# Shaping a nanobody interface for a phage protein

The target is a phage protein, or possibly one domain of it: MLDLTAINANLYQIKMADGETLTLKRPTQALFESIIKIGELSKNSTDSKVMEQVMEIFCRILNRNTSNKSFTLGELQDDYDFTVALMVIGDYMKYYADEITAKVNFQVAQ

The starting nanobody, numbered sequentially along its chain: QVQLQESGGGLVQAGGSLRLSCAASGRTFMIFAMGWFRQAPGKEREFVAAINLLDGSTYDADSVKGRFAISRDNAKNTVYLQMNSLKPEDTAVYYCAAGFLPFVVDRPMFYDYWGQGTQVTVSS

The predicted pose of the binder on its target:
């Protein structure tokens, strides 16, 4: 039986620099696609455009929180550098990709 | 924008060792993951190992766990695959791959650049 109440279980958590823990929902299909398309953008765009897109995606990820917090791109650009944003994007994707693969067994991976 | 050049392949007897190298050149500023895939004749391309260039974490396929190890140089422009206890079934063309996301996974879609491949042949 498919249980839709389970979609809010085992959500990604990140401890922010101020010590607060945020819980982040799974990426929407649009967010997931934007993340995997960064590689294509990096091939054909200036470094500054790629860095801006990374910060925008970082902002979209943090706005997946369950705490009714709203982050703006400007705030995050003032507080976080590119490397930190990239680490968060990678870890967020790893968490949900590994979890999905583990739950669905080998069927989706094949 | 990025070129990957594999080296270190060759012929080796079963039980032997080889060390593959992959040198990245060009616009390497935007590369944060590197890995190895292999393809034997008549088979699908198979994940071998990958490394996250930001934190150094690695991921190995179950088929090579304990026998192969991925590592990198200090400049992070070259990664290595140390291949020990080689078996005839390890015979394949080995491809280096690199990607923008610092995300070590067994899915080729997350790797943006690919090398030409280097042949590894393990004789029994």
């Amino acid at each position: 039986m498919l249980d839709l109440t389970a979609i809010n279980a085992n959500l990604y958590q990140i401890k922010m620099a101020d010590g607060e823990t945020l819980t982040l929902k799974r990426p929407t299909q649009a967010l997931f696609e934007s993340i995997i398309k960064i590689g294509e953008l990096s091939k054909n765009s200036t470094d500054s455009k790629v860095m801006e897109q990374v910060m925008e995606i970082f902002c979209r990820i943090l706005n997946r929180n369950t705490s009714n917090k709203s982050f703006t791109l400007g705030e995050l650009q003032d507080d976080y550098d590119f490397t930190v944003a990239l680490m968060v994007i990678g870890d967020y994707m790893k968490y949900y990709a590994d979890e999905i693969t583990a739950k669905v067994n080998f069927q989706v991976a094949q | 924008q990025v070129q990957l050049q594999e080296s270190g392949g060759g012929l080796v007897q079963a039980g032997g060792s080889l060390r593959l190298s992959c040198a990245a050149s060009g616009r390497t500023f935007m590369i944060f993951a590197m890995g190895w895939f292999r393809q034997a004749p008549g088979k699908e391309r198979e994940f071998v190992a990958a490394i996250n260039l930001l934190d150094g974490s690695t991921y190995d396929a179950d088929s090579v766990k304990g026998r192969f190890a991925i590592s990198r140089d200090n400049a992070k422009n070259t990664v290595y695959l140390q291949m020990n206890s080689l078996k005839p079934e390890d015979t394949a063309v080995y491809y280096c791959a690199a990607g923008f996301l610092p995300f070590v996974v067994d899915r080729p879609m997350f790797y943006d650049y690919w090398g030409q491949g280097t042949q590894v042949t393990v004789s029994s």

All structures and effects described here come from computation, not from experiment.

## CDR3 and the target's helices

The first candidate puts valine in place of both Phe100 and Phe103 in the nanobody's CDR3. Predicted binding improves, and this candidate becomes the template, the design on which further mutations are made.

Phe100 lies against target Ile38, Ser42, Val50, Val54, Phe82 and Leu86, whereas valine keeps only Ile38. Phe103 spans target Met93, Lys94 and Ala97, whereas valine keeps only Met93. Nearby, binder Leu101 gains target Ile89, and binder Val105 gains target Lys94. Smaller side chains may let the whole loop settle more comfortably against the helices.

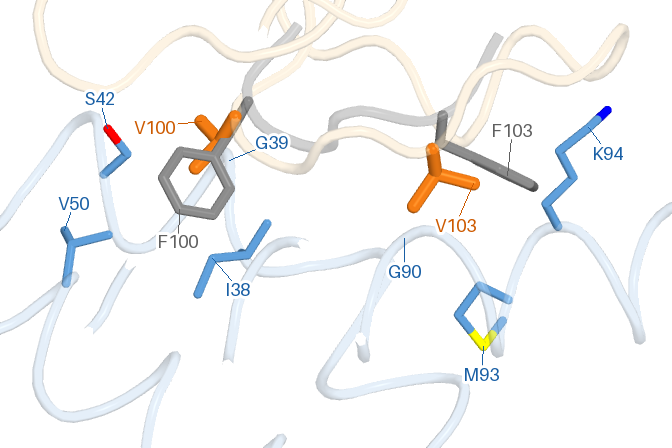
Valine in place of Phe100 and Phe103 near target Ile38, Met93 and Lys94, with old side chains gray, new ones orange and target residues blue. In every panel, a dashed line is a polar contact in that particular model; some don't hold up in repeat predictions, and the text doesn't count them.

## The polar edge and the patch around target Leu86

With threonine in place of Arg27 and glutamine in place of Asp112, the model predicts a much weaker interface. The template stays.

In CDR1, Arg27 hydrogen-bonds to the backbone of target Ser42 and Ser45 and forms a salt bridge with target Asp47. Threonine has neither that reach nor that charge. In CDR3, Asp112 rests on target Gly39 and makes a backbone hydrogen bond to target Lys43. The candidate cannot be placed reliably, so its own contacts are unknown.

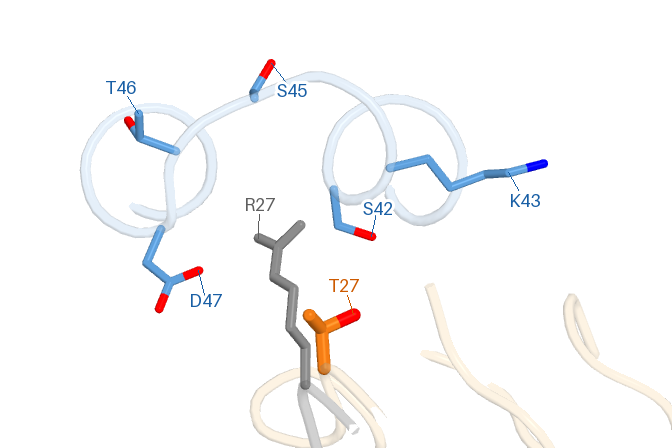
Threonine in place of Arg27, beside target Ser42, Ser45 and Asp47.

Next comes tyrosine in place of Phe32, with leucine in place of Pro102. Against the template, predicted binding is far weaker, and neither is kept.

Binder Phe32, in CDR1, contacts target Phe82 and Leu86, but tyrosine retains only Leu86. Pro102 also sits on target Leu86, while leucine merely grazes target Gly90. Proline restricts the backbone, so replacing it may disturb the shape of CDR3.

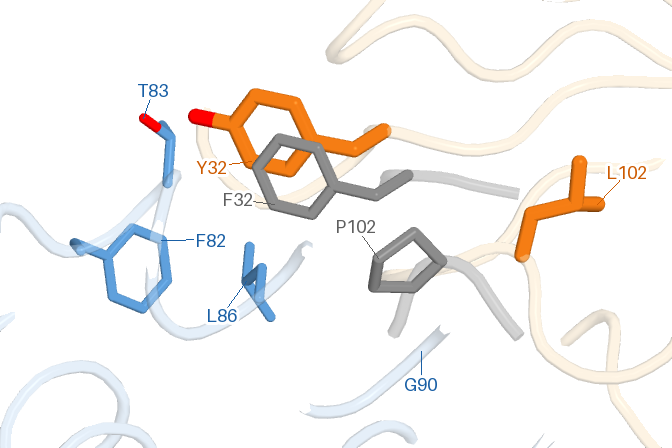
Tyrosine in place of binder Phe32 and leucine in place of Pro102, near target Phe82, Leu86 and Gly90.

Swapping in methionine for Pro102 and leucine for Met109 is expected to leave a much weaker binder, so the template is unchanged.

Methionine at 102 also gives up target Leu86 for a faint touch on Gly90. Met109, later in CDR3, covers target Phe32 and Ile36, but leucine finds no stable partner. Both new residues are hydrophobic, which suggests that this alone cannot ensure a fit.

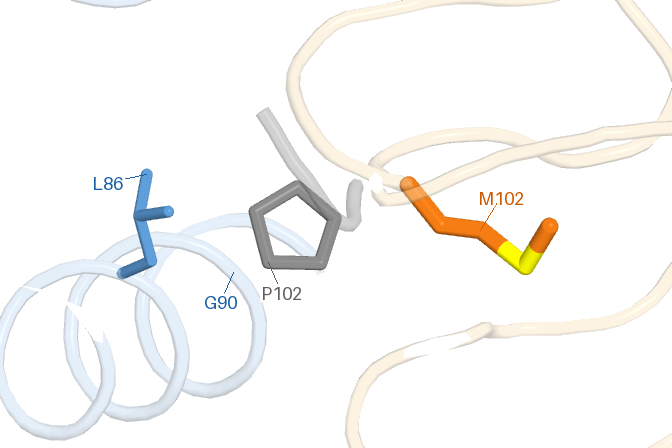
Methionine in place of Pro102, near target Leu86 and Gly90.

## The rim and the hydrophobic center

The candidate with arginine in place of Tyr59 and lysine in place of Asp106 shows poorer predicted binding and is set aside.

Tyr59, in CDR2, only brushes target Lys94 and Asp98, and arginine forms a salt bridge with that aspartate. In CDR3, position 106 trades a marginal contact with target Thr101 for one with Glu99. Meanwhile, binder Leu54 leaves target Leu86 and Met87. The new charge pair apparently fails to compensate for lost hydrophobic packing.

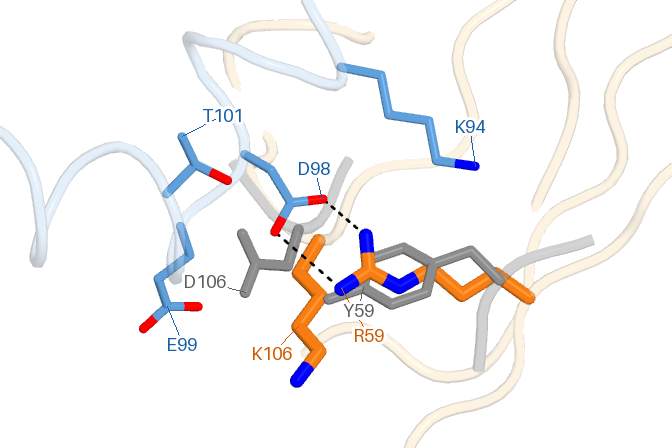
Arginine in place of Tyr59 and lysine in place of Asp106, near target Lys94, Asp98, Glu99 and Thr101.

If tyrosine goes in place of Phe32 and phenylalanine in place of Leu54, the template is predicted to remain the better binder, and it is retained.

Phenylalanine keeps this CDR2 position's contacts with target Leu86 and Met87 and adds Thr83. However, the pose shifts: Tyr32 moves from target Phe82 and Leu86 to Gly90, and binder Pro102 loses target Leu86. The added bulk may be difficult to accommodate here.

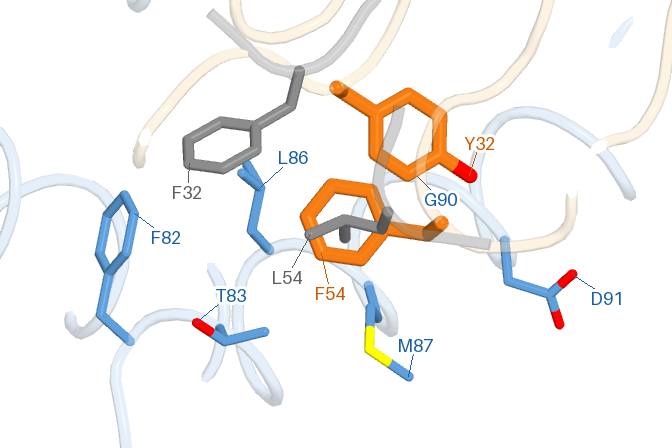
Phenylalanine in place of Leu54 and tyrosine in place of binder Phe32, near target Phe82, Thr83, Leu86, Met87 and Gly90.

After tyrosine goes in place of Leu101 and tryptophan in place of Asp106, computed binding drops sharply. Both mutations are discarded.

Tyrosine retains leucine's contacts with target Ile35, Ile38 and Ile89, adds Leu86 and Gly90, and hydrogen-bonds to the Ile35 backbone. Tryptophan lies on target Thr101 and hydrogen-bonds to Asp98. Yet binder Leu54, Val103 and Val105 lose target Leu86, Met93 and Lys94, respectively. Large rings may gain contacts by displacing their neighbors.

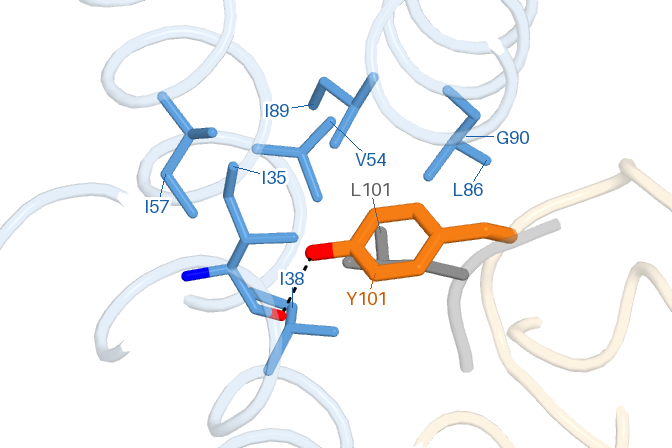
Tyrosine in place of Leu101, among target Ile35, Ile38, Leu86, Ile89 and Gly90.

For glycine in place of Arg27 and isoleucine in place of Arg107, the model indicates a greatly weakened interface. The template stands.

Arg107, in CDR3, hardly reaches target Thr101, and isoleucine just skims target Ala97. The clearer change is at 27, where glycine holds no lasting contact. Losing the arginine's hydrogen bonds and salt bridge is the likelier cause, though the pairing prevents certainty.

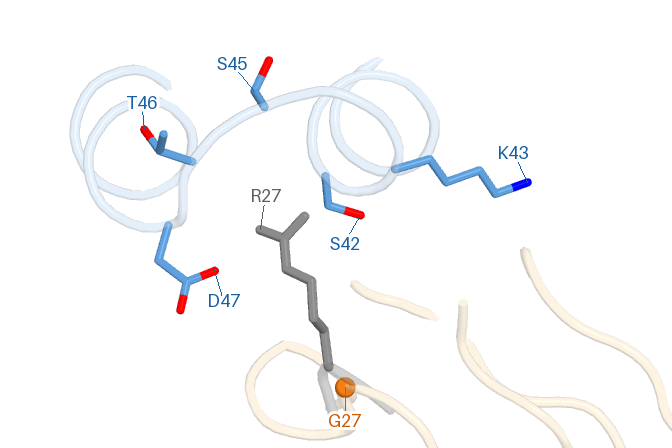
Glycine in place of Arg27, beside target Ser42, Ser45 and Asp47.

Another candidate carries glutamine in place of Pro102 and valine in place of Phe110. Its predicted binding is far weaker than the template's, and it is dropped.

The model finds no dependable pose. In the template, the CDR3 residue Phe110 spans target Phe32, Ile36 and Met93, a nonpolar surface that valine is probably too small to cover. Glutamine also brings a polar group to the position that faces target Leu86.

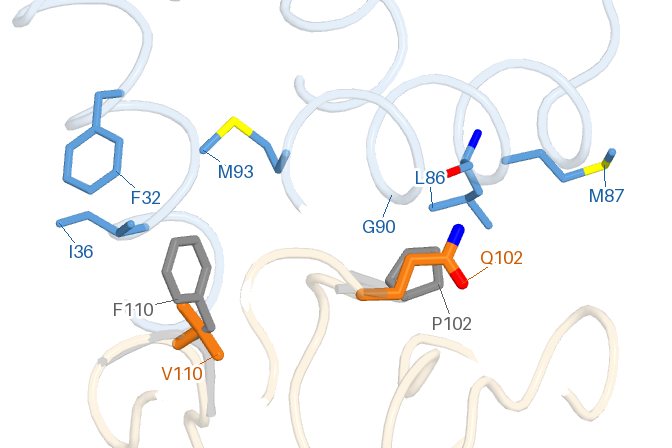
Glutamine in place of Pro102 and valine in place of Phe110, overlaid on the template's pose near target Phe32, Ile36, Leu86 and Met93.

Introducing alanine in place of Tyr59 and tyrosine in place of Asp106 should, by prediction, give a much weaker binder. Neither carries forward.

Alanine loses the light contacts with target Lys94 and Asp98, and Tyr106 scarcely meets target Thr101, much like aspartate. Farther in, binder Leu54 loses target Leu86 and Met87, and binder Leu101 loses target Ile89. These rim positions may support the loops indirectly, since their own contacts explain little.

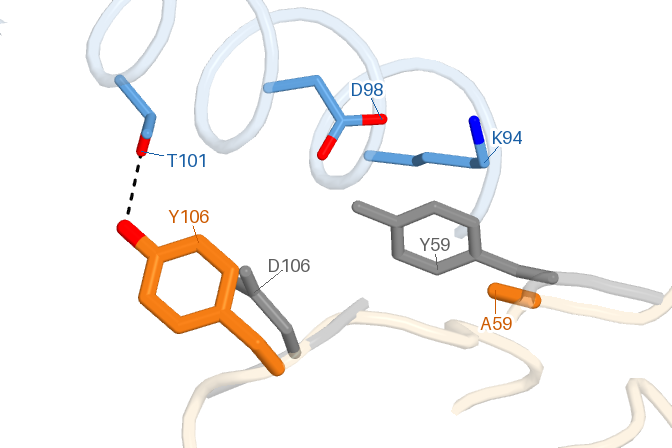
Tyrosine in place of Asp106 and alanine in place of Tyr59, near target Lys94, Asp98 and Thr101.

The variant with tyrosine in place of Val103 and arginine in place of Val104 shows far poorer modelled binding, leaving the template as it is.

Tyrosine adds target Lys94 to the Met93 contact, while position 104 moves its glancing touch from target Lys94 to Ala97. The pose shifts, taking binder Leu101 off target Ile35 and Ile38, and binder Pro102 off target Leu86. This stretch of CDR3 seems to fit best when compact.

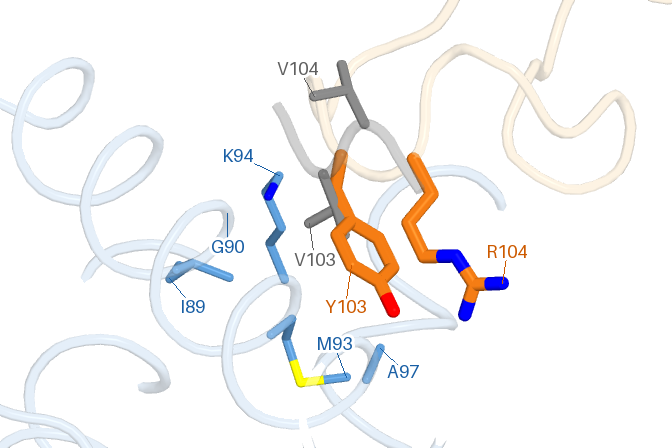
Tyrosine in place of Val103 and arginine in place of Val104, near target Met93, Lys94 and Ala97.

## CDR2 and the polar edge

Should tyrosine go in place of Leu54 and serine in place of Asp112, the template is expected to bind far better than the candidate. It therefore stays.

The nanobody adopts a different pose. Tyr54 abandons target Leu86 and Met87 and lightly touches Ala97, Asp98 and Thr101. Ser112 leaves target Gly39 and Lys43 for the vicinity of Thr83 and Leu86. Either mutation could drive this rearrangement.

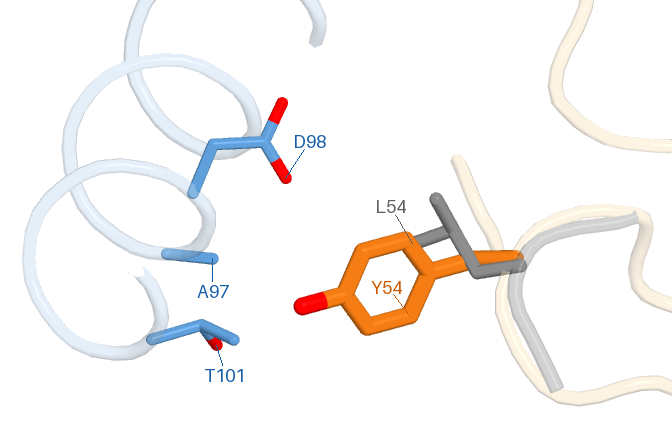
Tyrosine in place of Leu54, with the template overlaid on the new pose, near target Ala97, Asp98 and Thr101.

With glutamine in place of Val104 and arginine in place of Asp112, predicted binding is greatly reduced, and the pair is rejected.

No trustworthy pose emerges. Val104 has only a slight contact with target Lys94 to lose, whereas arginine at 112 puts a long, positive side chain near target Lys43. Repulsion is possible, but neutral replacements at 112 also accompany large losses, so aspartate's shape or negative charge may matter.

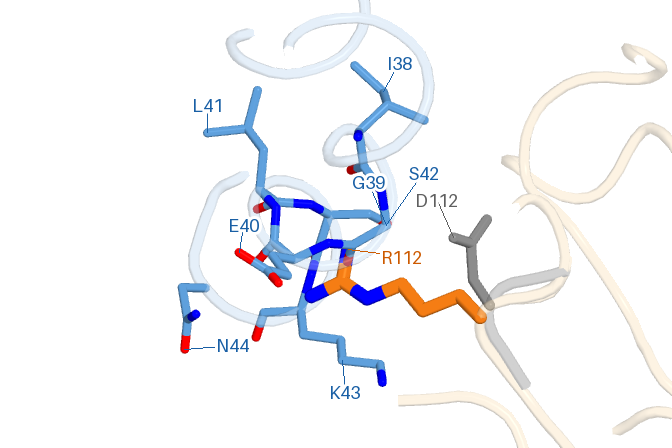
Arginine in place of Asp112, overlaid on the template's pose near target Gly39 and Lys43.

According to the model, proline in place of Arg27 with arginine in place of Leu54 severely weakens the interface. The template is kept.

The pose is again uncertain, so any explanation rests on chemistry. Proline cannot donate hydrogen bonds to the backbone of target Ser42 and Ser45 or pair with Asp47. Arginine at 54 brings a charge to nonpolar target Leu86 and Met87.

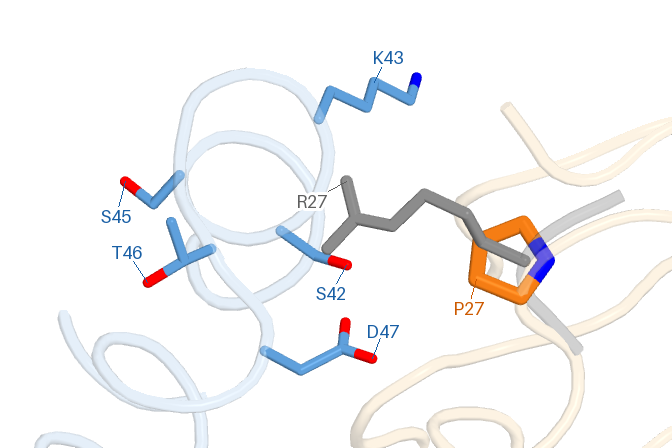
Proline in place of Arg27, overlaid on the template's pose near target Ser42, Ser45 and Asp47.

## The hydrophobic flanks of CDR3 and CDR1

Consider tyrosine in place of Arg107 and leucine in place of Phe110. Relative to the template, computed binding is far weaker, and neither is adopted.

Tyrosine settles against target Thr101 and Val104. Leucine, however, loses target Phe32 and only brushes Ile36 and Met93, while neighboring binder Met109 loses target Phe32 and Ile36. As with valine at 110, the result suggests that this patch needs a broad aromatic ring.

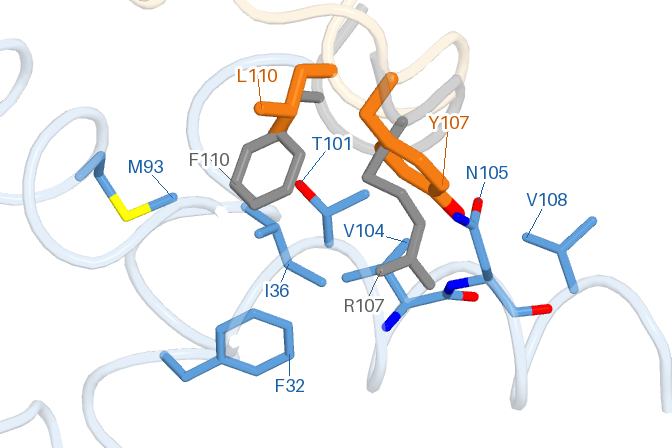
Tyrosine in place of Arg107 and leucine in place of Phe110, near target Phe32, Ile36, Met93, Thr101 and Val104.

Putting phenylalanine in place of both Met30 and Val103 is predicted to yield a weaker binder, so the template holds.

In CDR1, Phe30 meets the same target residues as methionine: Asp47, Val50, Met51 and Phe82. The restored Phe103 reaches target Gly90 and Lys94 as well as Met93, but binder Leu101 loses target Ile38 and binder Val105 loses target Lys94. A ring at 103 again appears to cost its neighbors.

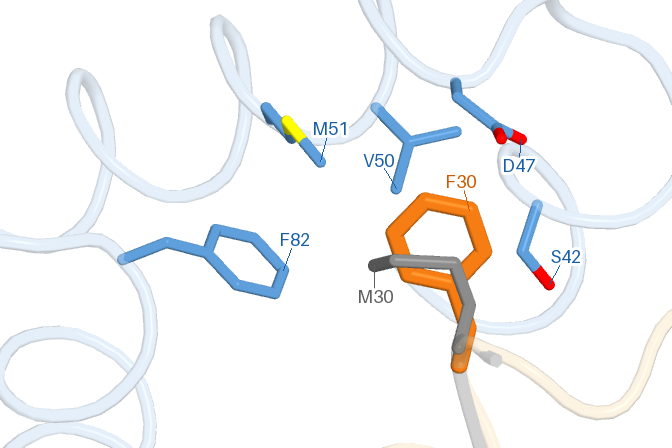
Phenylalanine in place of Met30, among target Asp47, Val50, Met51 and Phe82.

The candidate with histidine in place of Phe29 and isoleucine in place of Met109 shows better predicted binding. It becomes the new template.

Phe29, in CDR1, only skims target Asp47 and Met51. Histidine rests against Asp47 and hydrogen-bonds to it, giving that acidic residue a polar partner. Isoleucine keeps target Ile36 but lets go of target Phe32, and binder Val105 gains target Ala97. The hydrogen bond is a plausible source of the gain, although neither mutation is tested alone.

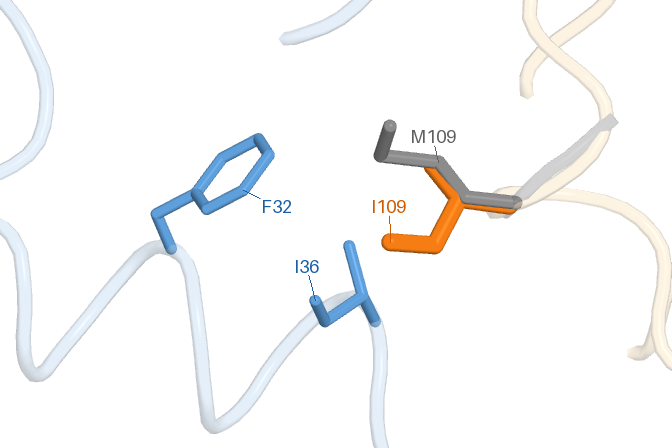
Isoleucine in place of Met109, near target Phe32 and Ile36.

If leucine goes in place of Phe32 and tyrosine in place of Pro102, the new template is predicted to be much the better binder. Neither mutation is retained.

The candidate has no reliable pose. Both original residues press on target Leu86, and binder Phe32 also meets target Phe82. Shrinking one while enlarging the other probably disrupts their shared fit.

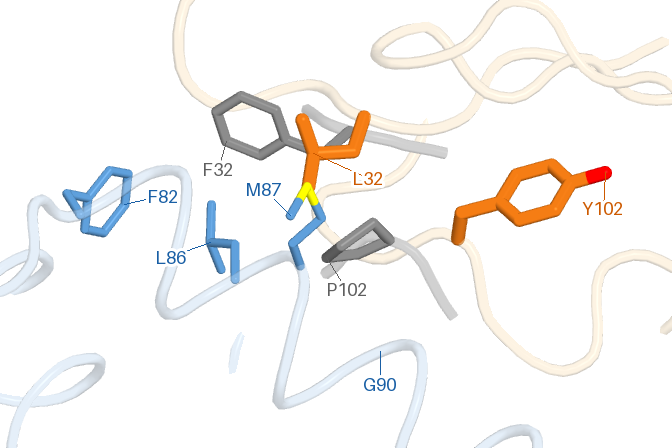
Leucine in place of binder Phe32 and tyrosine in place of Pro102, near target Phe82 and Leu86.

## The resulting interface

The best design overall combines His29, Val100, Val103 and Ile109. It is predicted to bind far better than the starting nanobody, with a confidently modelled interface.

Its sequence: QVQLQESGGGLVQAGGSLRLSCAASGRTHMIFAMGWFRQAPGKEREFVAAINLLDGSTYDADSVKGRFAISRDNAKNTVYLQMNSLKPEDTAVYYCAAGVLPVVVDRPIFYDYWGQGTQVTVSS

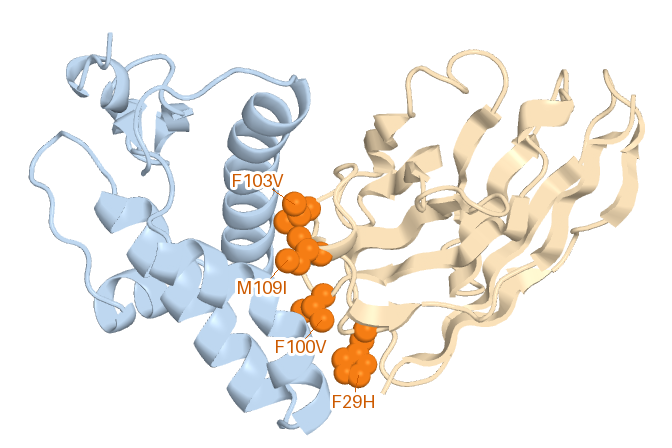
The whole final complex, with the target pale blue, the binder pale orange and side chains that differ from the start as orange spheres.

The predictions favor a closely fitted hydrophobic center. Binder Phe32, Leu54 and Pro102 gather around target Leu86, while binder Leu101 covers target Ile35, Ile38 and Ile89. Compact valines suit binder positions 100 and 103. Binder Phe110 supplies a ring for target Phe32, Ile36 and Met93, with binder Ile109 alongside.

At the polar edge, they favor binder Arg27 for the target's Ser42 and Ser45 backbone and its Asp47, a hydrogen-bonding histidine at 29 for that same aspartate, and binder Asp112 beside target Gly39 and Lys43.

Because mutations come in pairs, each preference remains an inference. Still, the predictions argue against replacing Arg27, Pro102 or Asp112, shrinking Phe110, putting bulky rings at binder positions 54, 101 or 103, or adding rim contacts at the expense of central packing.